# An antibody Fv against an HTH LytTR-type domain

The site on this HTH LytTR-type domain-containing protein from Coriobacteriales posed a problem of mixed chemistry. It consisted largely of strands, where backbone groups seeking hydrogen bonds lay among aromatic, acidic and basic side chains. An antibody had to cover the nonpolar patches without leaving polar groups buried and unpaired.

Target sequence: MMMSTSHLTVQRGSALVRLPLASIIYLESQHHYLVIHTPSGAFRLREKISAYAARLAGEGFTRIHRYYVVNDAWVSRRSAAAVELTTGDQLPVGRRYRL

Starting Fv, heavy and light variable domains: VH: QVQLVQSGAEVKKPGSSVKVSCKASGGTLINYKISWVRQAPGQGLEWMGWISFFTGGTNYAQKFQGRVIITADESSNTAYMELNSLKSEDTAVYYCAKAPDQDPGVEFFDTGLPLAIWGQGTMVTVSS VL: DIVLTQTPLSLPVSLGDQASISCRSSQSLVDSNGNTYLHWYLQKPGQSPKLLIYKASNRESGVPDRFSGSGSGTDFTLKISRVEAEDLGVYFCSQTFRYGRPTFGAGTKLELK

Folding the sequences together gives this model.
């Protein structure tokens, strides 16, 4: 049995917020904002998804699209064209991100 | 302050498809999901699915999985709901709806806010 | 899916009556922070649903104070202290609990005797 205590630290105004990795469902790029989805709500940051994809590499997160990074722990199904999350969300897989 | 305006009523034959449009205007579109909800005559409300308007992620109610396709066109600020293989029980008013806009400066927001902004509805009649 | 059961399905009233509508959820709608994700709508004939109460007890802007919501966990109530003609229509409860899919109750028709 493995228990993770890893966190993602993000700047929120003048404060730092520590997000448990297990609570992060997926990241979404919306125009100039990175949106981090959790069960309790979403964090909207002026950050680039590519930087966070790099920071989360090797932590069980997969870049599947220019707009999406998913937490593998929340994935229920994968296909060449889409990832389905346990939430029922269906996120497209970008052409450059297909296996 | 966002307004949702839907396309007009449609009459369809069984086995065909319908595509209803929902144009968003006004307000600030941040972390924007558009939901589709239908209501058969004299019946309750039934959530069909949503789309993340700018990024294309979807979530469909299990009952409609495989028959419904929700899409969005950012250039026209319009979402679409297409329902295929129509049957008489698909006769209903179809609504688009969204949660309230949140202040552009908000860095954390509640994704569980209710659908507060509704389109006027589109009657789709499926008759044999 | 979370099932919402409304009672009664039809509620005949006279103008000026107090009205009470119940909504029961198949599971708790309260998150770990104490937020409750149960909402109430009124739909008048020929109109789109209108949000009345959000998160169990909060009145939406412009909603008269004769409307009040209460309850927690799985049992919720909408009350109208003195029914007016403009209050007639169908009332729906709805839930938006966390990352699940939203659902609606079957509705309660508030109508004149």
């Amino acid at each position: 049995m493995m228990m993770s205590t890893s966190h993602l630290t993000v700047q929120r105004g003048s404060a730092l917020v520590r997000l448990p990795l297990a609570s992060i469902i997926y990241l979404e790029s919306q125009h100039h904002y990175l949106v981090i989805h959790t069960p309790s709500g979403a964090f909207r940051l002026r950050e680039k998804i590519s930087a966070y994809a790099a920071r989360l590499a090797g932590e069980g997160f997969t870049r599947i699209h220019r707009y999406y990074v998913v937490n593998d722990a929340w994935v229920s199904r994968r296909s060449a064209a889409a990832v389905e999350l346990t939430t029922g969300d269906q996120l497209p897989v970008g052409r450059r991100y297909r296996l | 302050q966002v307004q949702l305006v839907q396309s007009g009523a449609e009459v369809k034959k069984p086995g065909s498809s319908v595509k209803v449009s929902c144009k968003a205007s006004g307000g600030t579109l941040i972390n924007y999901k558009i939901s589709w909800v239908r209501q058969a005559p004299g019946q309750g409300l039934e959530w069909m699915g949503w789309i993340s308007f700018f990024t294309g992620g979807t979530n469909y109610a299990q009952k409609f999985q495989g028959r419904v396709i929700i899409t969005a066109d950012e250039s026209s600020n319009t979402a679409y709901m297409e329902l295929n293989s129509l049957k008489s029980e698909d006769t209903a008013v179809y609504y688009c709806a969204k949660a309230p806009d949140q202040d552009p400066g908000v860095e954390f927001f509640d994704t569980g806010l209710p659908l507060a902004i509704w389109g006027q509805g589109t009657m789709v009649t499926v008759s044999s | 899916d979370i099932v919402l059961t409304q009672t009664p399905l039809s509620l005949p009233v006279s103008l000026g009556d107090q009205a009470s509508i119940s909504c029961r959820s198949s599971q708790s709608l309260v998150d770990s922070n104490g937020n409750t994700y149960l909402h109430w709508y009124l739909q008048k004939p020929g109109q789109s649903p209108k949000l009345l109460i959000y998160k169990a007890s909060n009145r939406e802007s412009g909603v008269p104070d004769r409307f009040s919501g209460s309850g927690s966990g799985t049992d919720f109530t909408l009350k109208i202290s003195r029914v007016e003609a403009e209050d007639l229509g169908v009332y729906f409860c709805s839930q938006t609990f966390r990352y699940g899919r939203p659902t609606f109750g079957a509705g309660t028709k508030l109508e004149l005797k």

All structures and all shifts in binding described here came from computation, with no experimental confirmation. Numbering runs sequentially along each chain. Antibody residues are marked heavy or light, and each mutant was compared with the reference, the best design up to that point.

## CDR-H2 and the central CDR-H3 contact

The first mutant was heavy S52N + T55W. Heavy Ser52 hydrogen-bonded to target Glu28, while heavy Thr55 bonded to Glu28 and Tyr68 and rested against Tyr67. The predicted effect was strongly negative. The asparagine kept its bond, and the tryptophan spread onto target Ser29 and Gln30, but the threonine's bonds were gone. Extra surface probably could not replace a well-placed hydroxyl.

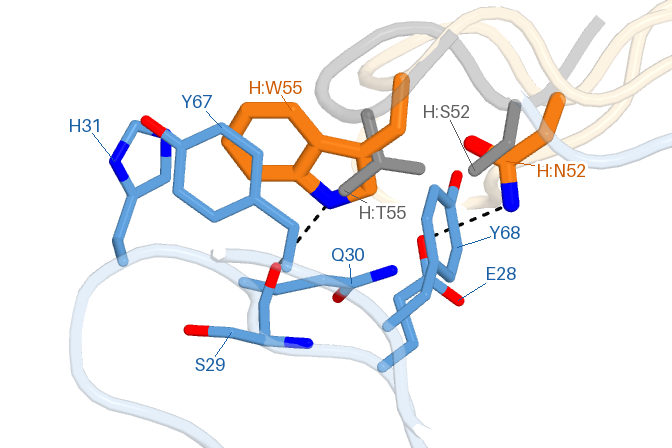
Heavy S52N + T55W near target Glu28, Gln30 and Tyr68, with old side chains gray, new ones orange and target residues blue. Throughout, dashed lines are the polar contacts of just the one model drawn; a bond that most other predictions lack is treated as absent in the text.

In heavy N59H + light R98Y, the asparagine had bonded to the target's Thr87 backbone and lain along Gly88 and Asp89; the arginine had only grazed Pro39. This was a far poorer predicted binder. The histidine bonded to Asp89 instead of Thr87, and the tyrosine found no lasting partner. The ring may have suited this turn less well than the amide.

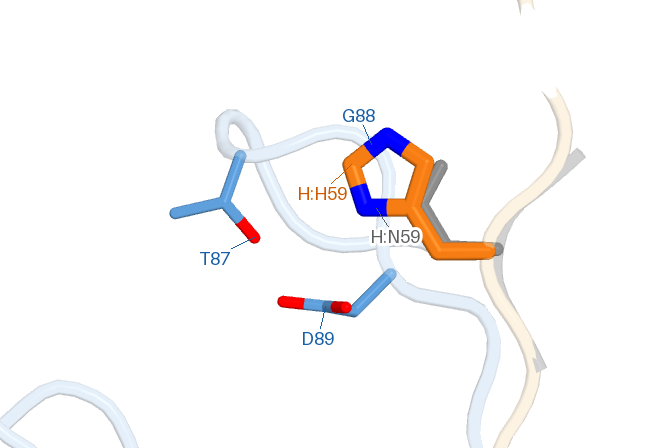
Heavy N59H beside target Thr87, Gly88 and Asp89.

Heavy N59D + F108L altered the same asparagine and a CDR-H3 phenylalanine lying against target Arg12, Gly41, Ala42 and Phe43. The predicted effect was again sharply negative. The antibody adopted a different pose, with neither new residue holding a contact. An acid near target Asp89 and the loss of a broad ring were both plausible causes.

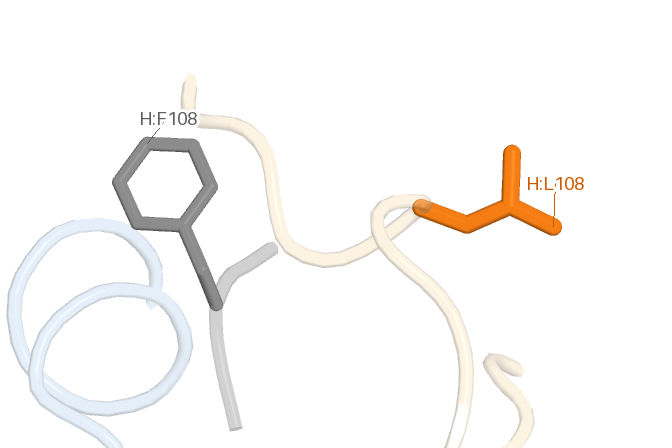
Heavy F108L, with the old binder laid onto the new pose and no target residue close enough to draw.

Next came heavy T55E + G57W + light R101N. Heavy Thr55 linked target Glu28 and Tyr68, heavy Gly57 bonded to Tyr68 through its backbone, and light Arg101 brushed Gly88. The mutant was a much poorer predicted binder and could not be placed reliably. Repulsion from Glu28 or crowding at the former glycine could have been responsible.

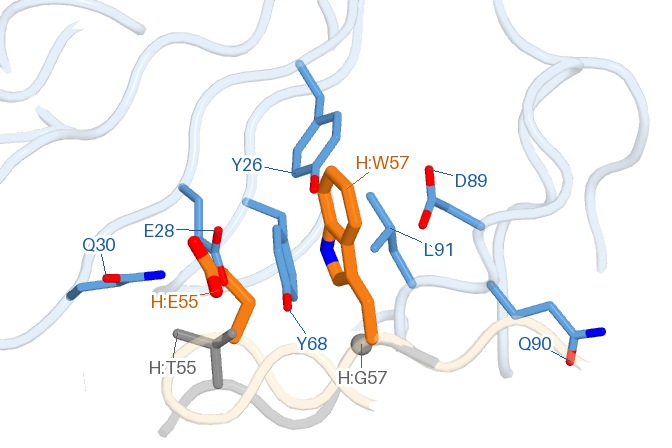
Heavy T55E + G57W laid onto the earlier design's pose, near target Glu28, Tyr68 and Gln90.

Heavy F108D + light R101N replaced the ring beside target Arg12 and Phe43, along with the arginine at the edge of Gly88. The predicted effect was heavily negative, and the binding geometry was again uncertain. A small carboxylate likely could not cover the ring's patch, despite the nearby Arg12, although the light change was never tested alone.

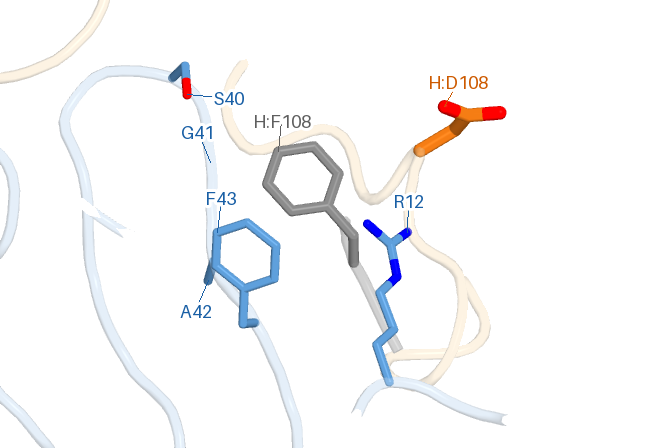
Heavy F108D laid onto the earlier design's pose, near target Arg12, Gly41 and Phe43.

## The rim and the CDR1 loops

Heavy Q102E + light R98Q changed a glutamine with no persistent target contact and the arginine skimming target Pro39. The result was a better predicted binder, and it became the reference. Neither new residue held a contact in this model, and heavy Glu107 stopped leaning on target Arg12, so the contacts did not explain the gain. A more negative charge near the target's arginines may have helped.

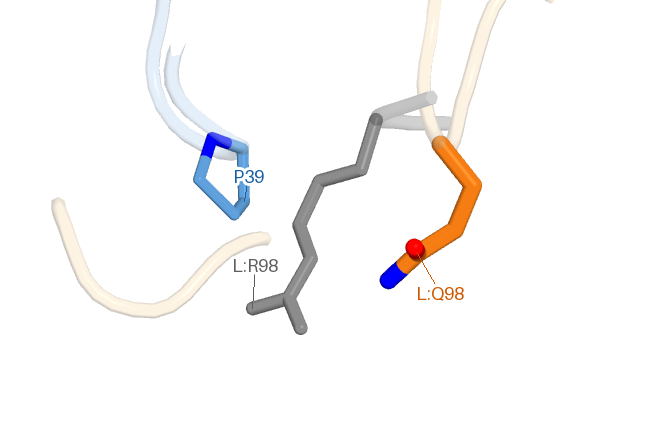
Light R98Q near target Pro39.

Heavy N31L + light D31N replaced residues that did not consistently reach the target in the new reference. The predicted effect was positive, and both changes were carried forward. The leucine settled against target Gln30 and Val35, and the asparagine bonded to the Pro39 backbone. Light Asn33 also gained a bond to the Ser40 backbone, and heavy Ser52 one to Gln30. Nonpolar cover and an amide's ability to donate a hydrogen bond probably both contributed.

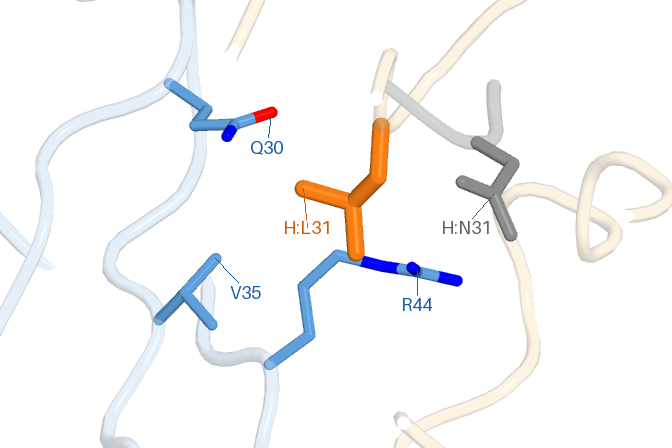
Heavy N31L near target Gln30, Val35 and Arg44.

## The CDR-H2 turn and its neighbors

Heavy S52T + G57S enlarged the serine bonded to target Glu28 and Gln30 and the glycine bonded to Tyr68. This mutant was a far poorer predicted binder. The threonine only skirted its partners, and the new serine touched Tyr68 without the backbone bond. The turn seemed to have little room for added atoms.

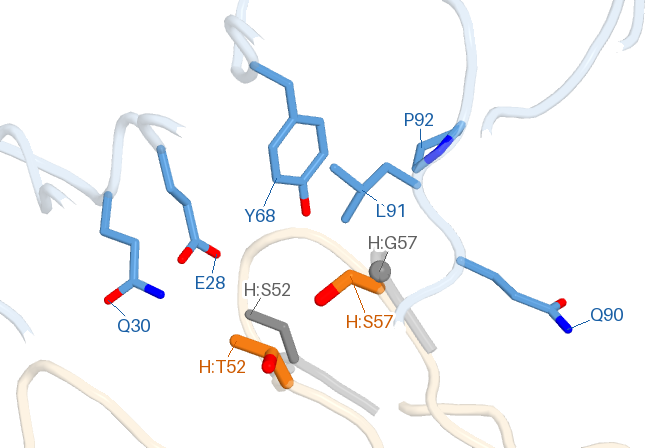
Heavy S52T + G57S near target Glu28, Gln30 and Tyr68.

Heavy F54I + G57N + F108Y changed the ring against target His31, the glycine at Tyr68 and the ring beside Arg12. The predicted effect was strongly negative. The isoleucine hardly reached His31, the asparagine turned to target Tyr26 and Leu91, and the tyrosine bonded to the Ser40 backbone but left Ala42. Heavy Ser52 lost its bonds too, suggesting a displaced turn, though no single change could be blamed.

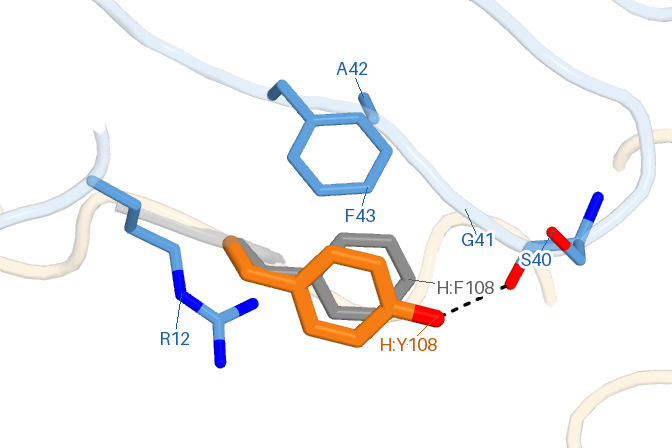
Heavy F108Y among target Arg12, Ser40, Gly41 and Phe43.

In heavy S52A + G105N + G112N, the serine had bonded to target Glu28 and Gln30, heavy Gly105 had grazed Arg44, and heavy Gly112 had no regular partner. The mutant was a better predicted binder and took over as the reference. Heavy Asn105 bonded to target Tyr33 and Arg46, while heavy Asn112 stayed unengaged. The alanine gave up the serine's bonds, but heavy Phe54 gained contact with Gln30 and Tyr67, and heavy Ile30 with His31. Small size at heavy 52 apparently mattered more than hydrogen bonding.

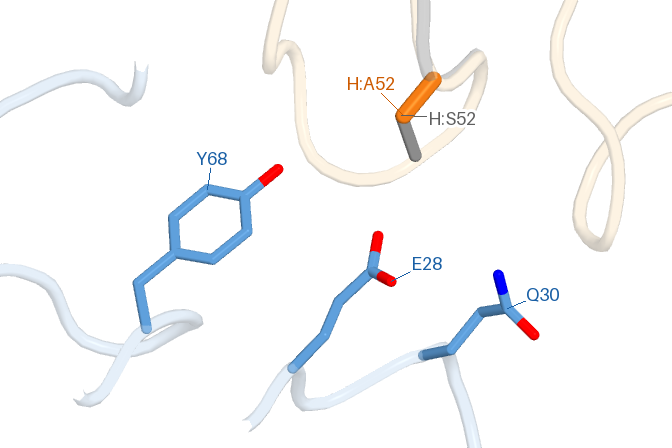
Heavy S52A near target Glu28, Gln30 and Tyr68.

## CDR-H3 along the target strand

Heavy P104Q + F109K replaced a proline just touching target Tyr33 and Arg44 and a phenylalanine that covered Val35, Ala42 and Arg44 while pairing backbones with Ala42. The predicted effect was neutral, so the reference stayed. The lysine kept the pairing but lost the cover and put like charge near Arg44. New bonds from the glutamine's backbone to Tyr33 and Arg44 may have compensated.

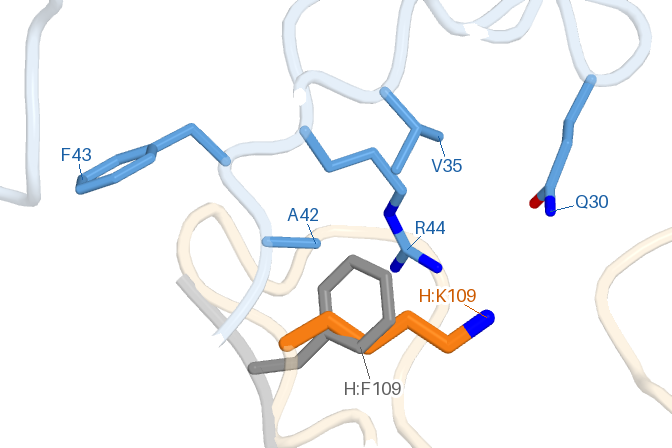
Heavy F109K near target Val35, Ala42 and Arg44.

Heavy D103W + E107S changed an aspartate at the fringe of target Arg44 and a glutamate bonded to the Gly13 and Arg44 backbones. Predicted binding was essentially unchanged. The serine preserved those bonds and touched Arg12, and the tryptophan's backbone bonded to Arg44, while heavy Leu31 and Phe54 left Gln30. Neither acid appeared essential.

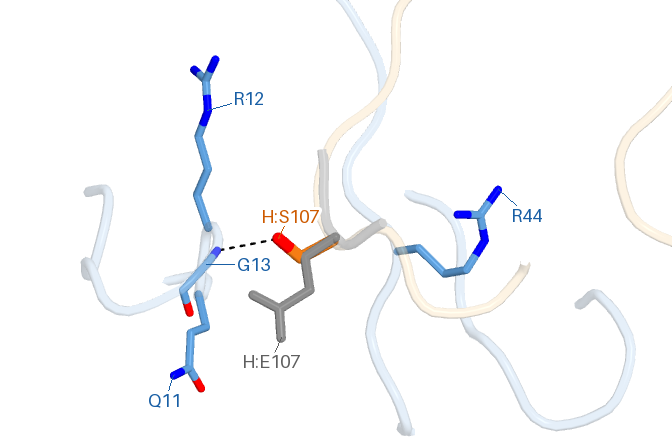
Heavy E107S near target Arg12, Gly13 and Arg44.

Heavy D103E + F109Y lengthened the acid near target Arg44 and added a hydroxyl to the ring over Val35. This was neither a better nor a poorer predicted binder. The glutamate remained peripheral and the tyrosine reproduced the phenylalanine's contacts, which probably accounted for the tie.

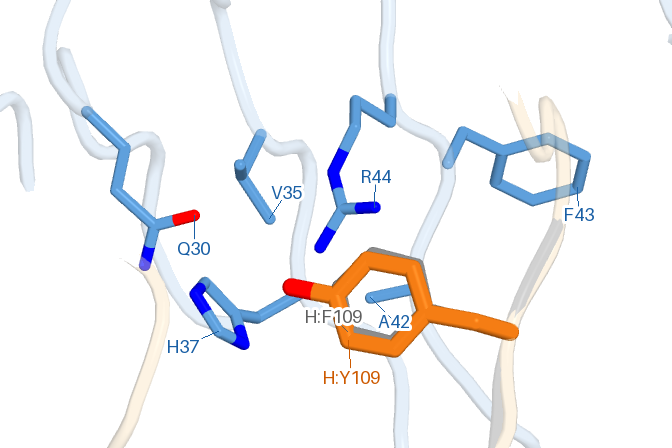
Heavy F109Y near target Val35, Ala42 and Arg44.

## Across both chains

Heavy F54T + F109M + light Y99F altered three rings, respectively against target Gln30, His31 and Tyr67, over Val35, and against Trp74 and Thr87. The predicted effect was negligible. The threonine kept only a slight touch on Tyr67, the methionine retained its predecessor's contacts, and light Phe99 added Ile25 and Pro39. Gains and losses may have balanced.

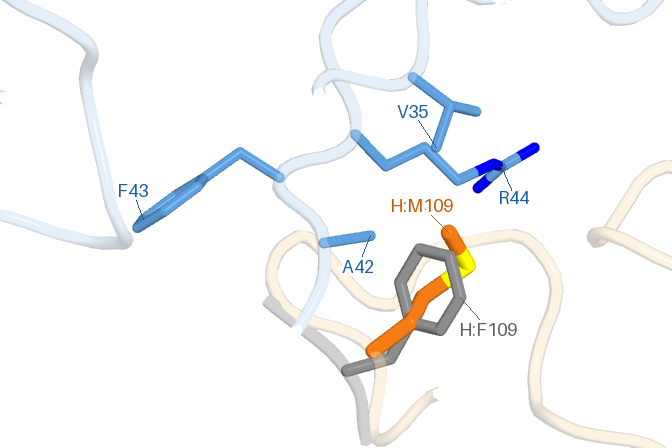
Heavy F109M near target Val35, Ala42 and Arg44.

Heavy F54V + N59H + light N31T replaced the ring at target His31, the asparagine now bonded to both Thr87 and Asp89, and the asparagine bonded to Pro39. The mutant was a poorer predicted binder. The valine touched only His31, neither the histidine nor the threonine kept a hydrogen bond, and light Asn33 released Ser40. Since threonine had been tolerated at heavy 54, the lost bonds were the likelier cause.

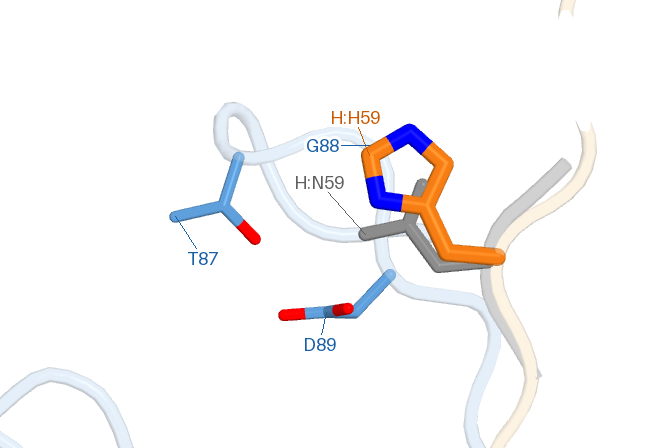
Heavy N59H beside target Thr87, Gly88 and Asp89.

Heavy K33R + N105G + E107I changed an unengaged lysine, the asparagine bonded to target Tyr33 and Arg46, and the glutamate bonded to Gly13 and Arg44. The predicted effect was about neutral. The arginine brushed target Tyr26 and His37, and the glycine lost the asparagine's bonds. The isoleucine gave up Gly13 but lay against Arg12 and kept the Arg44 pairing. This cautioned against crediting heavy Asn105 alone for the earlier gain.

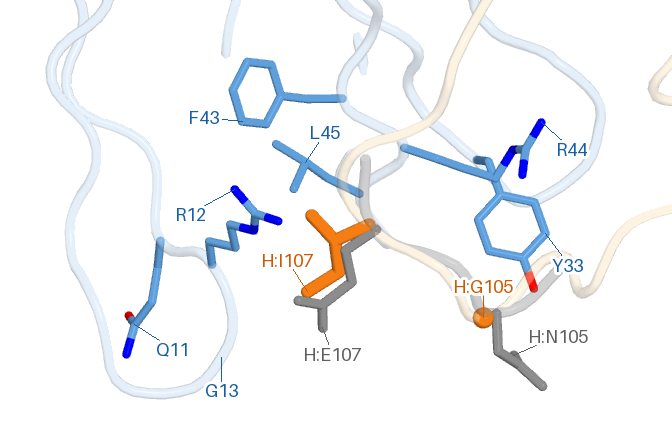
Heavy N105G + E107I near target Arg12, Gly13, Tyr33 and Arg44.

## What the predictions favored

The best design carried heavy N31L + S52A + Q102E + G105N + G112N and light D31N + R98Q. It was a far better predicted binder than the start, with a confidently modelled interface in which heavy Glu102 formed a salt bridge with target Arg44.

Best design: VH: QVQLVQSGAEVKKPGSSVKVSCKASGGTLILYKISWVRQAPGQGLEWMGWIAFFTGGTNYAQKFQGRVIITADESSNTAYMELNSLKSEDTAVYYCAKAPDEDPNVEFFDTNLPLAIWGQGTMVTVSS VL: DIVLTQTPLSLPVSLGDQASISCRSSQSLVNSNGNTYLHWYLQKPGQSPKLLIYKASNRESGVPDRFSGSGSGTDFTLKISRVEAEDLGVYFCSQTFQYGRPTFGAGTKLELK

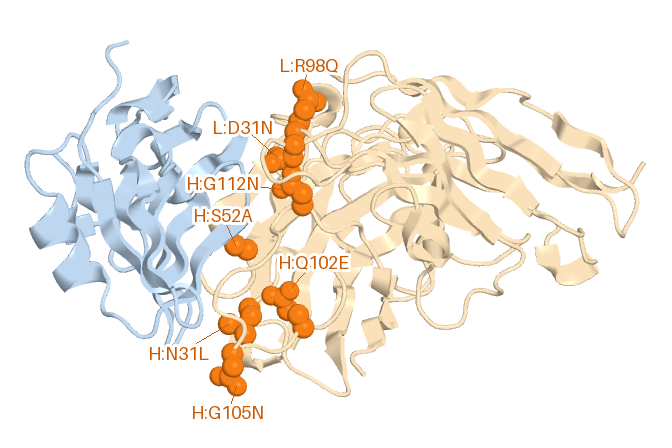
The final complex, with the target pale blue, the binder pale orange and side chains that differ from the start as orange spheres.

The predictions favored a compact CDR-H2 against target Glu28, Tyr68 and Thr87 to Gln90: a small residue at heavy 52, threonine at 55, glycine at 57 and asparagine at 59. In CDR-H3 they favored phenylalanine at heavy 108 beside target Arg12 and Phe43. Heavy 107 and 109 accepted varied side chains, with backbone pairing to target Arg44 and Ala42 always preserved.

At the rim, the preferred combination had leucine at heavy 31 near target Gln30, an amide at light 31 facing the Pro39 backbone, and a more negative charge overall. The changes to avoid were added bulk in the CDR-H2 turn, acids facing target Glu28 or Asp89, and replacement of heavy Phe108. Every mutant combined changes, so these preferences rested on recurring patterns and co-occurring gains, with no residue tested alone.